# Changing a nanobody against peptidyl-tRNA hydrolase

The target was peptidyl-tRNA hydrolase from Methanopyrus kandleri: MYKQVIVVRGDLKLSRGKLAAQVAHASLGAFLRAKESGAPVEEWLREGQKKVVLKCKDKEELLELHELAKRRGLPSFLVRDAGLTELEPGTVTCLGIGPEREEEIDRVTGDLPLLR

The starting nanobody, numbered sequentially along its chain, was: EVQLVESGGGLVQPGGSLRLSCAASGFTFDLYSMSWVRQAPGKGLEWVATIRNNGIMSYYVDSVKGRFTISRDNAKKSLYLQMNSLRAEDTAVYYCARNKRGPDDITTVESIDHRGQGTLVTVSS

Predicted starting complex, target first:
């Protein structure tokens, strides 16, 4: 089983539409990195492109998750707001990880809560 | 069955140090955040420290920041608490604890779903 995870910061207040756009950026960016690295994108696509959106505590946790994903060789993409939201331009908003085997993704993010 | 076994407690003078250990079994250790909680005589449980499943982020109650360090070794399925500059108010039974997966706040007693039998730390002249 394969999945992609998008981690959003729990300390940011974004409208639903702007949050959805940031998640879409993270998903696409991570997918493109996965294609470049030869990750199991075809397997994930065949299974229906499972995506899970999780919440982390703050910017520091998001950045550490990004570094851990890179150290474990997982495709990842960190999203910065280009000034299209109510946040300051350049604000780090979310992180896409994968697609990859669920077990490998879980070793990075498996204790994080779902975004509700 | 989830088992958490603490060790390393004892009697120590103020200003001293102790290192607590916890051996975990019966679950996939590296999928869970882990915590230390403590109970002083006559008091309720107090959350002390939490470390994420991947070990990259740790959180501490304000009264122990700079003195205590939580760590984990996922290969050995072990959790640790290095306690330095101990004070009389640190006297308590210390419990190794597993956090529920998925709670919004992992820095509370309510986020715990299992704990061990505890190890007593006494800080006294």
């Amino acid at each position: 089983m394969y999945k992609q995870v998008i981690v959003v910061r729990g300390d940011l207040k974004l409208s639903r539409g702007k949050l959805a756009a940031q998640v879409a950026h993270a998903s696409l960016g991570a997918f493109l990195r996965a294609k470049e690295s030869g990750a199991p994108v075809e397997e994930w696509l065949r299974e229906g492109q499972k995506k899970v959106v999780l919440k982390c505590k703050d910017k520091e946790e998001l950045l550490e998750l990004h570094e851990l994903a890179k150290r474990r060789g997982l495709p990842s993409f960190l999203v910065r707001d280009a000034g299209l939201t109510e946040l300051e331009p350049g604000t780090v908003t979310c992180l896409g990880i994968g697609p990859e085997r669920e077990e490998e993704i879980d070793r990075v993010t498996g204790d994080l809560p779902l975004l509700r | 069955e989830v088992q958490l076994v603490e060790s390393g407690g004892g009697l120590v003078q103020p200003g001293g140090s102790l290192r607590l250990s916890c051996a975990a079994s019966g679950f996939t250790f590296d999928l869970y955040s882990m915590s230390w909680v403590r109970q002083a005589p006559g008091k309720g449980l107090e959350w002390v420290a939490t470390i994420r499943n991947n070990g990259i982020m740790s959180y501490y109650v304000d009264s122990v920041k700079g003195r205590f360090t939580i760590s984990r070794d996922n290969a050995k399925k072990s959790l640790y608490l290095q306690m330095n500059s101990l004070r009389a108010e640190d006297t308590a039974v210390y419990y190794c604890a597993r956090n529920k997966r998925g709670p919004d706040d992992i820095t509370t007693v309510e986020s715990i779903d299992h704990r061990g039998q505890g190890t007593l730390v006494t800080v006294s002249s």

All structures and effects of changes were predicted by a model, not measured.

1. If tested, I56T/M57T was expected to come out behind the starting design, the first reference. In the binder's CDR2, I56 had rested against the target's helical residues E64, L65 and L68, and M57 against target E61 and E64. The mutant could not be placed reliably. Threonine is smaller and more polar than either original residue, so the pair probably covered this helix less well.

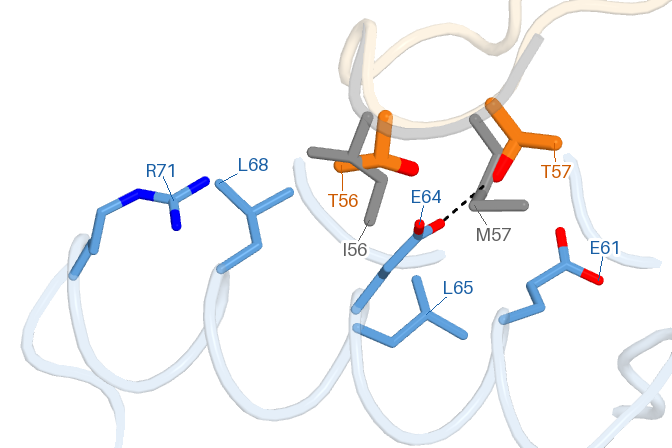
I56T/M57T, with old side chains in gray, new ones in orange, and target E61, E64, L65 and L68 in blue. Each close-up shows one of several predicted models, with close polar atoms joined by dashes; the text counts only contacts that most of the models share.

2. Next came R52F/R101H, which worsened predicted binding. Binder R52, in CDR2, had formed salt bridges with target E61 and D111, while R101, in CDR3, had hydrogen-bonded to the backbone of target G110. No dependable pose emerged. Removing two positive charges beside an acidic surface was a plausible cause, though the changes were not separated.

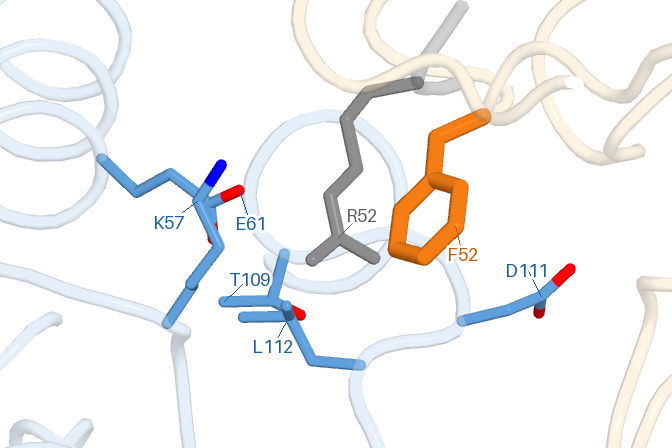
R52F with target K57, E61, D111 and L112.

3. The binder was changed by R101Y, with no net effect on predicted binding. The hydrogen bond to target G110 gave way to tyrosine lying against target D111. Binder S33 and N53 gained contacts with that loop, while binder D30 lost its salt bridge to target R107. Gains and losses may have cancelled, and the reference stayed.

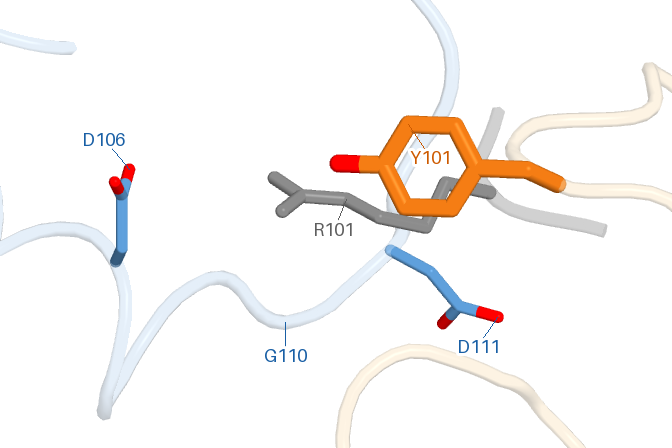
R101Y with target D106, G110 and D111.

4. Per the model, S33R/G102L probably lowered affinity for the target. Binder S33, in CDR1, had hydrogen-bonded to target D111, and G102, in CDR3, had just grazed target D111 and P113. The mutant's placement was uncertain. Although arginine can pair with aspartate, two much larger residues may have crowded this loop.

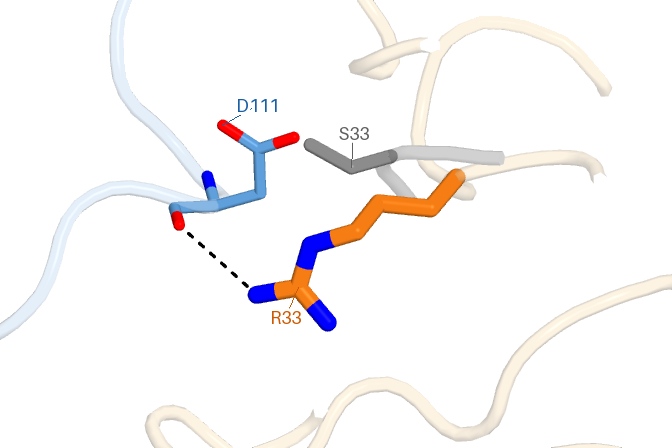
S33R beside target D111.

5. N53F/G102V entered the comparison as a predicted regression from the reference. Binder N53, in CDR2, had hydrogen-bonded to the backbone of target D106 and R107, and through its own backbone to target D111. Phenylalanine cannot supply those side-chain bonds, and valine restricts a loop more than glycine does. Either could explain why the model found no convincing arrangement.

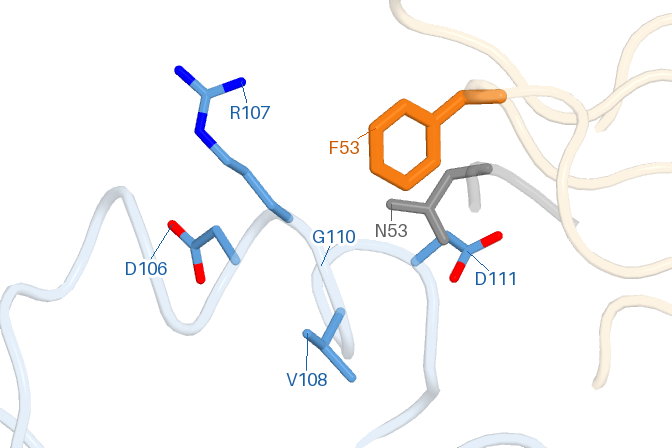
N53F with target D106, R107, V108 and D111.

6. The binder with N53I/D104P was a weaker predicted hit than the reference. It gave up the amide of N53 and the charge of CDR3's D104, which had paired with K55 on a target strand. Again the pose was unresolved. Both hydrophobic replacements of N53 suggested a need for polarity there, but each came with a second change.

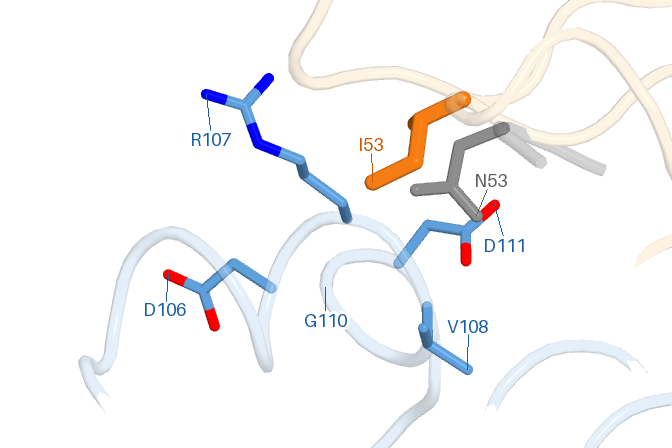
N53I with target D106, R107, V108 and D111.

7. In a test, I56L was expected to come out ahead of the reference. The binder's leucine still lay against target E64 and L68 but no longer reached L65, so the contacts alone did not explain the gain. Leucine keeps isoleucine's size and hydrophobicity while branching farther from the backbone, which may have suited the helix surface. This mutant became the reference.

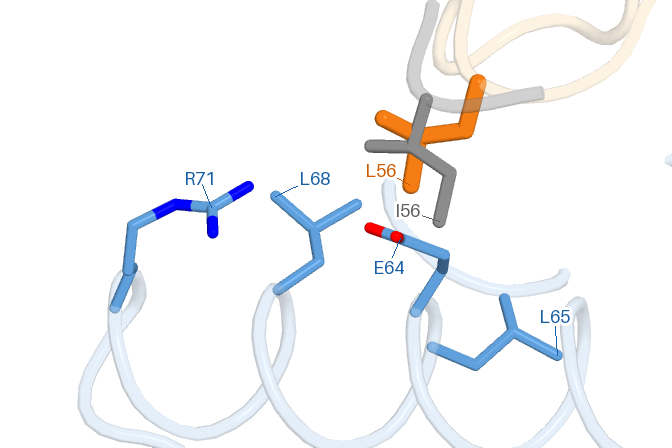
I56L with target E64, L65, L68 and R71.

8. Next was M57R/S111A, which improved predicted binding. Where binder M57 had simply leaned on target E61, arginine added salt bridges to target D58, E61 and E64. Binder R52 lost its own bridge to E61, and binder L56 traded target L68 for L65. Binder position 111, in CDR3, had no persistent contact before or after. Charge pairing was therefore the likelier explanation, though not isolated. Both changes were carried forward.

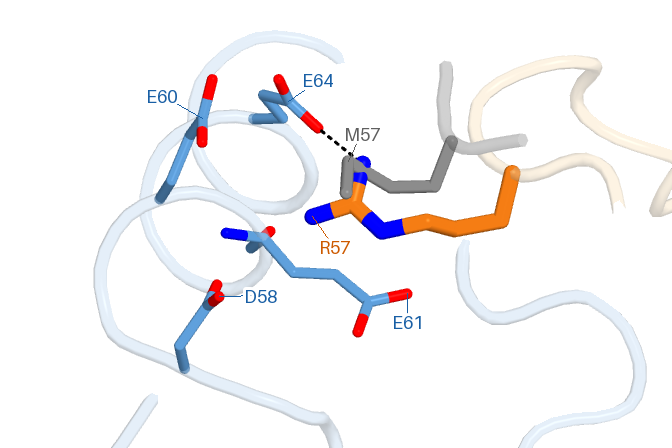
M57R with target D58, E60, E61 and E64.

9. The binder received R52A/P103A, and no net effect on modelled binding followed. Alanine at binder position 52 still touched target D111 but lost arginine's hydrogen bond to that residue's backbone and its contact with target L112. Binder position 103, in CDR3, made no lasting contact either way. The pose shifted: binder R57 lost its bridges to target D58 and E64, while binder D30 and R101 gained bridges to target R72 and E103, respectively. The exchange appeared to balance out, and neither change was kept.

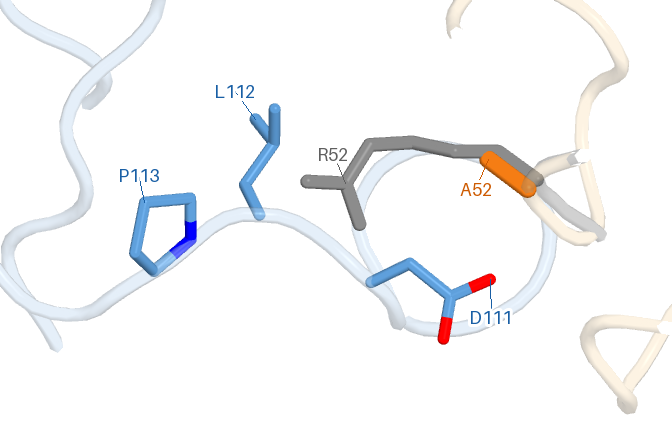
R52A with target D111, L112 and P113.

10. According to the model, L31Y/R57H probably lowered affinity sharply. Binder L31, in CDR1, had nestled against the target's helical E103 and R107, and binder R57 had bridged target D58, E61 and E64. No trustworthy pose remained. Histidine is shorter than arginine and mostly neutral, so it probably served that acidic cluster poorly, and the bulkier tyrosine may have added to the cost.

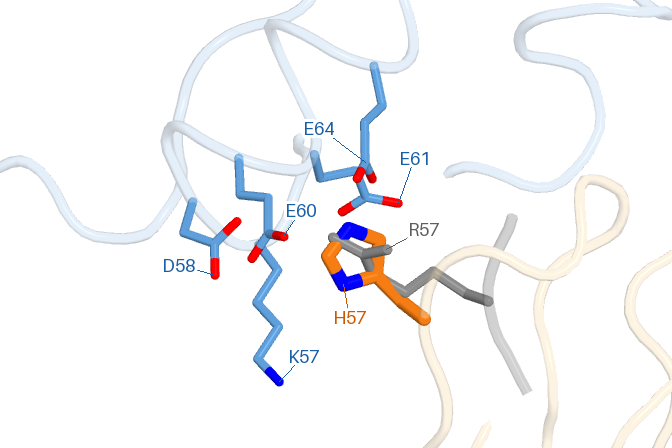
R57H with target K57, D58, E61 and E64.

11. T28P/R52A registered as a predicted improvement on the reference. Binder position 28, in CDR1, only brushed target R107 before and after, while A52 gave up arginine's hold on target D111 and L112, keeping just a glancing contact with D111. Binder Y59 and I106 now engaged D111 as binder S33 let go. Binder D30 gained a bridge to target R72, and binder R57 lost one to target D58. Since R52A had been neutral alongside P103A, proline may have helped by stiffening CDR1, but neither change was tried alone. Both joined the reference.

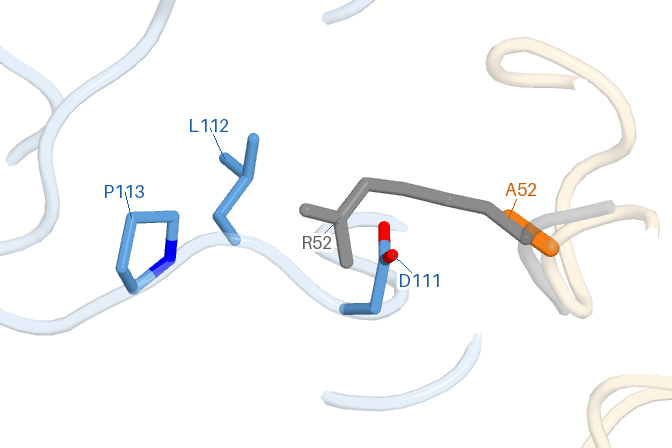
R52A beside target D111, L112 and P113.

12. If tested alone, R57H was expected to fall behind the reference. The binder's salt bridge to target E61 became a hydrogen bond, with the histidine also resting on target K57. Binder Y59 and I106 lost their contacts with target D111. This single change supported the idea that a long, positive side chain suited the position better than a merely polar one.

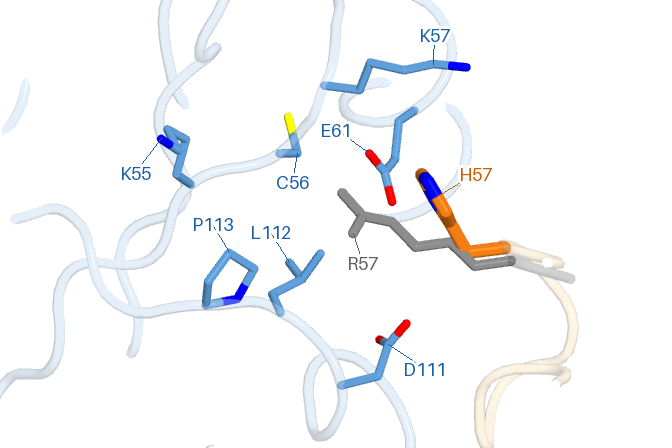
R57H with target K55, K57, E61 and D111.

13. Then came P103A/T107V, which left predicted binding about the same. Neither CDR3 position touched the target consistently, before or after. Binder Y59 and I106 again lost their contacts with target D111, this time at no evident cost, suggesting that those contacts were dispensable. The reference was retained.

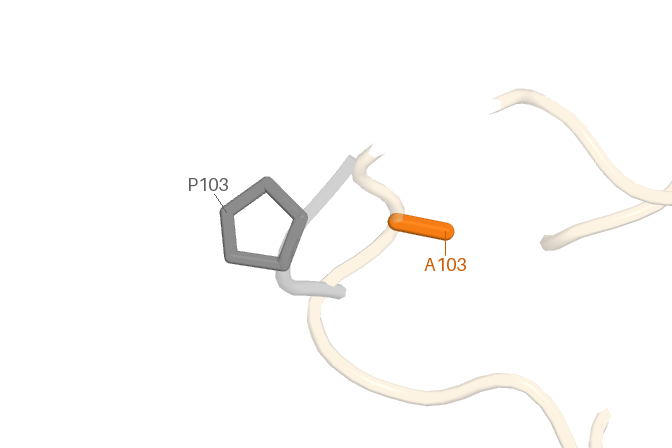
P103A, with the old binder laid onto the new pose and no target residue near enough to draw.

14. The binder was changed by R57V/I106R, and predicted binding was impaired. Valine lost the salt bridge to target E61 and scarcely reached that residue. In CDR3, where I106 had only rested against target D111, arginine added a salt bridge and a hydrogen bond to its backbone. These apparently failed to offset the loss at binder position 57, although I106R's own effect remained unknown.

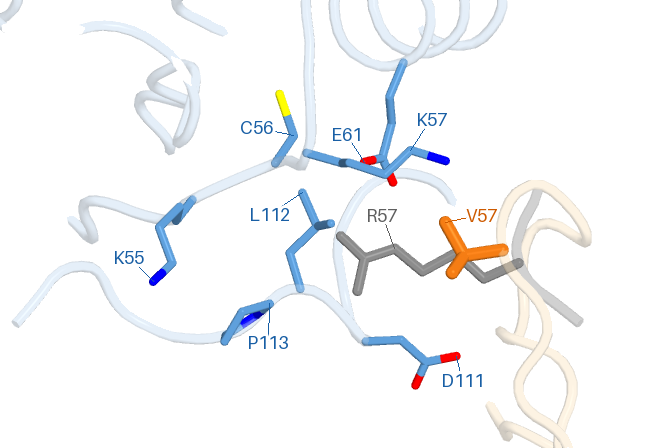
R57V with target K55, K57, E61 and D111.

15. Per the model, N54Q probably caused a large drop in affinity. Binder N54, in CDR2, had hydrogen-bonded to the backbone of V108 in a target helix, and the mutant found no well-defined placement. Glutamine carries the same amide one methylene farther out. Because a helical backbone has little freedom to adjust, exact reach probably mattered as much as chemistry.

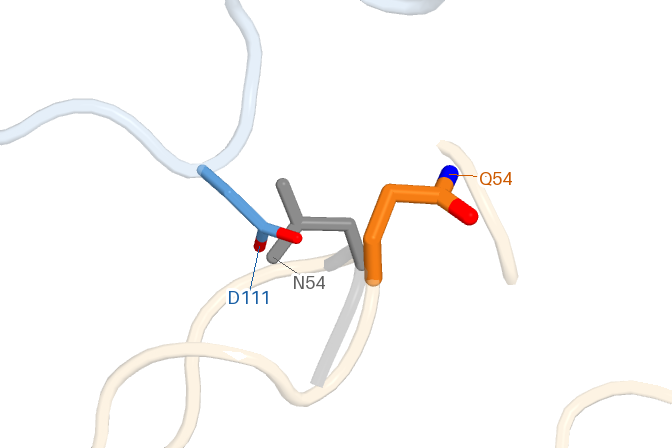
N54Q with target D111, the old binder laid onto the new pose.

16. A52R/T107V came in as a computed step back from the reference. Whereas binder A52 had hardly met target D111, the restored arginine hydrogen-bonded to its backbone and lay against target L112. Binder position 107 still made no stable contact. The pose shifted, breaking the bridges from binder D30 to target R72 and from binder R57 to target E61. T107V had been tolerated alongside P103A, so arginine was the likelier cause, perhaps gaining local contacts at the expense of others.

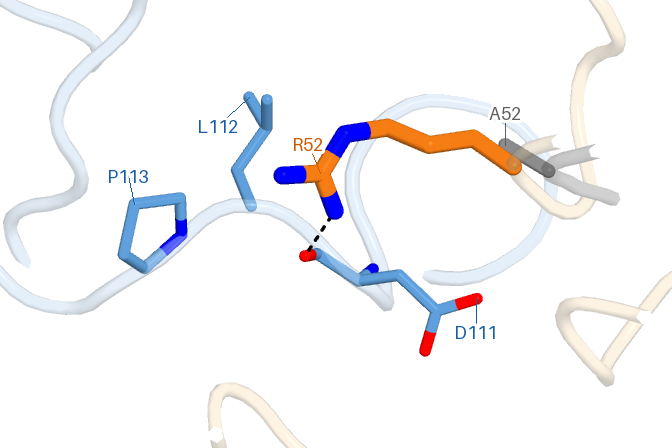
A52R with target D111, L112 and P113.

17. The binder with L56K/R101N was a far weaker predicted hit than the reference. Binder L56 had covered target E64 and L65, and binder R101 had formed a salt bridge with target D106. The model could not settle on a pose. Putting a charge at a hydrophobic contact and removing one from an ion pair could each have hurt.

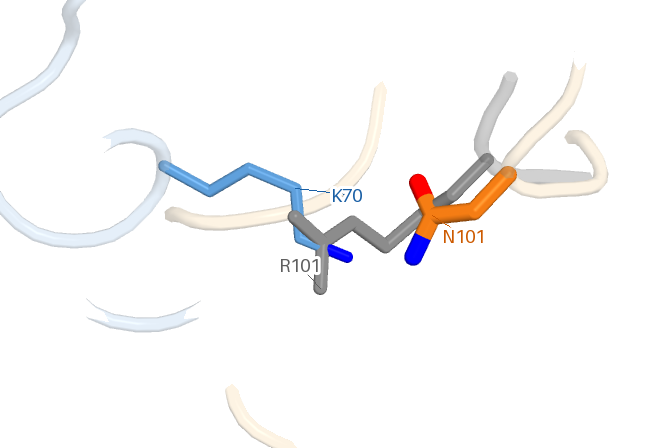
R101N with target K70, the old binder laid onto the new pose.

18. If tested, I112V was expected to finish level with the reference. This CDR3 position had no regular target contact with either side chain, so trimming a carbon plausibly mattered little. Binder A52 and N53 gained contacts with target D111 while binder Y59 and I106 lost theirs. The change was not kept.

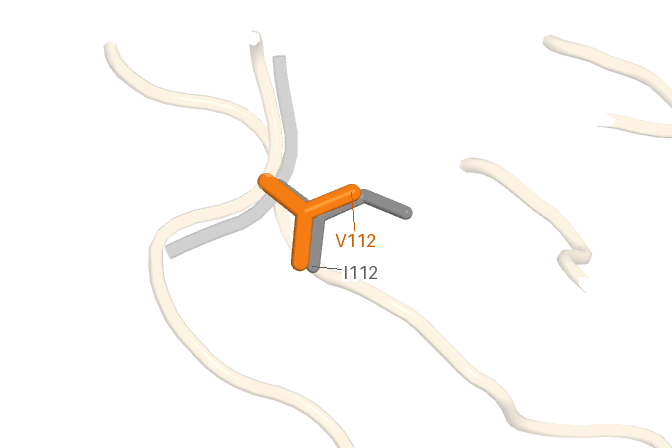
I112V, with no target residue near enough to draw.

The best design overall was mutant 11, carrying T28P/R52A/I56L/M57R/S111A: EVQLVESGGGLVQPGGSLRLSCAASGFPFDLYSMSWVRQAPGKGLEWVATIANNGLRSYYVDSVKGRFTISRDNAKKSLYLQMNSLRAEDTAVYYCARNKRGPDDITTVEAIDHRGQGTLVTVSS

It was predicted to bind far better than the starting nanobody, with moderate confidence in its modelled interface.

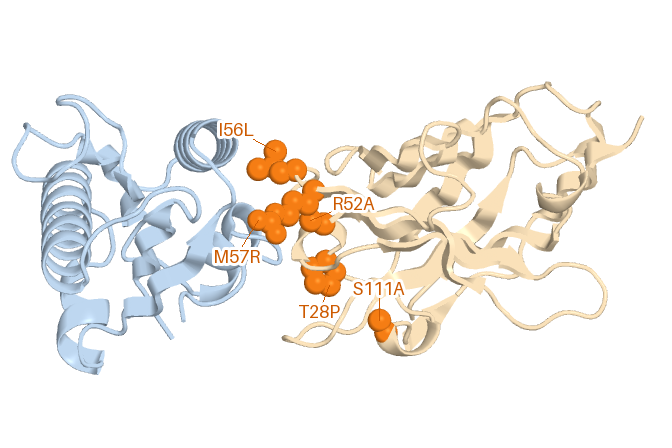
The final complex, with the target in pale blue, the binder in pale orange, and side chains that differ from the start as orange spheres.

The predictions favored an interface built around the binder's CDR2. Single changes gave the clearest preferences: asparagine at 54 to reach the backbone of target V108, leucine at 56 against target E64 and L65, and arginine at 57 to pair with target E61. Paired changes suggested keeping binder N53, which bonded to the backbone of target D106, and a small alanine at binder position 52, at least alongside P28.

Around that core, the favored design matched charges, setting binder D30 against target R72 and R107, and binder R101 against target D106. Binder L31 supplied nonpolar contact with target E103 and R107. Binder Y59 and I106 met target D111, although those contacts could disappear without a predicted penalty.

The predictions argued against lengthening binder N54 or giving up the charge of R57. Less directly, they disfavored polar or charged residues at binder position 56, hydrophobic ones at 53, and added bulk at 33 and 102. Extra contacts with target D111 did not rescue mutants that had lost the salt bridge from binder R57 to target E61.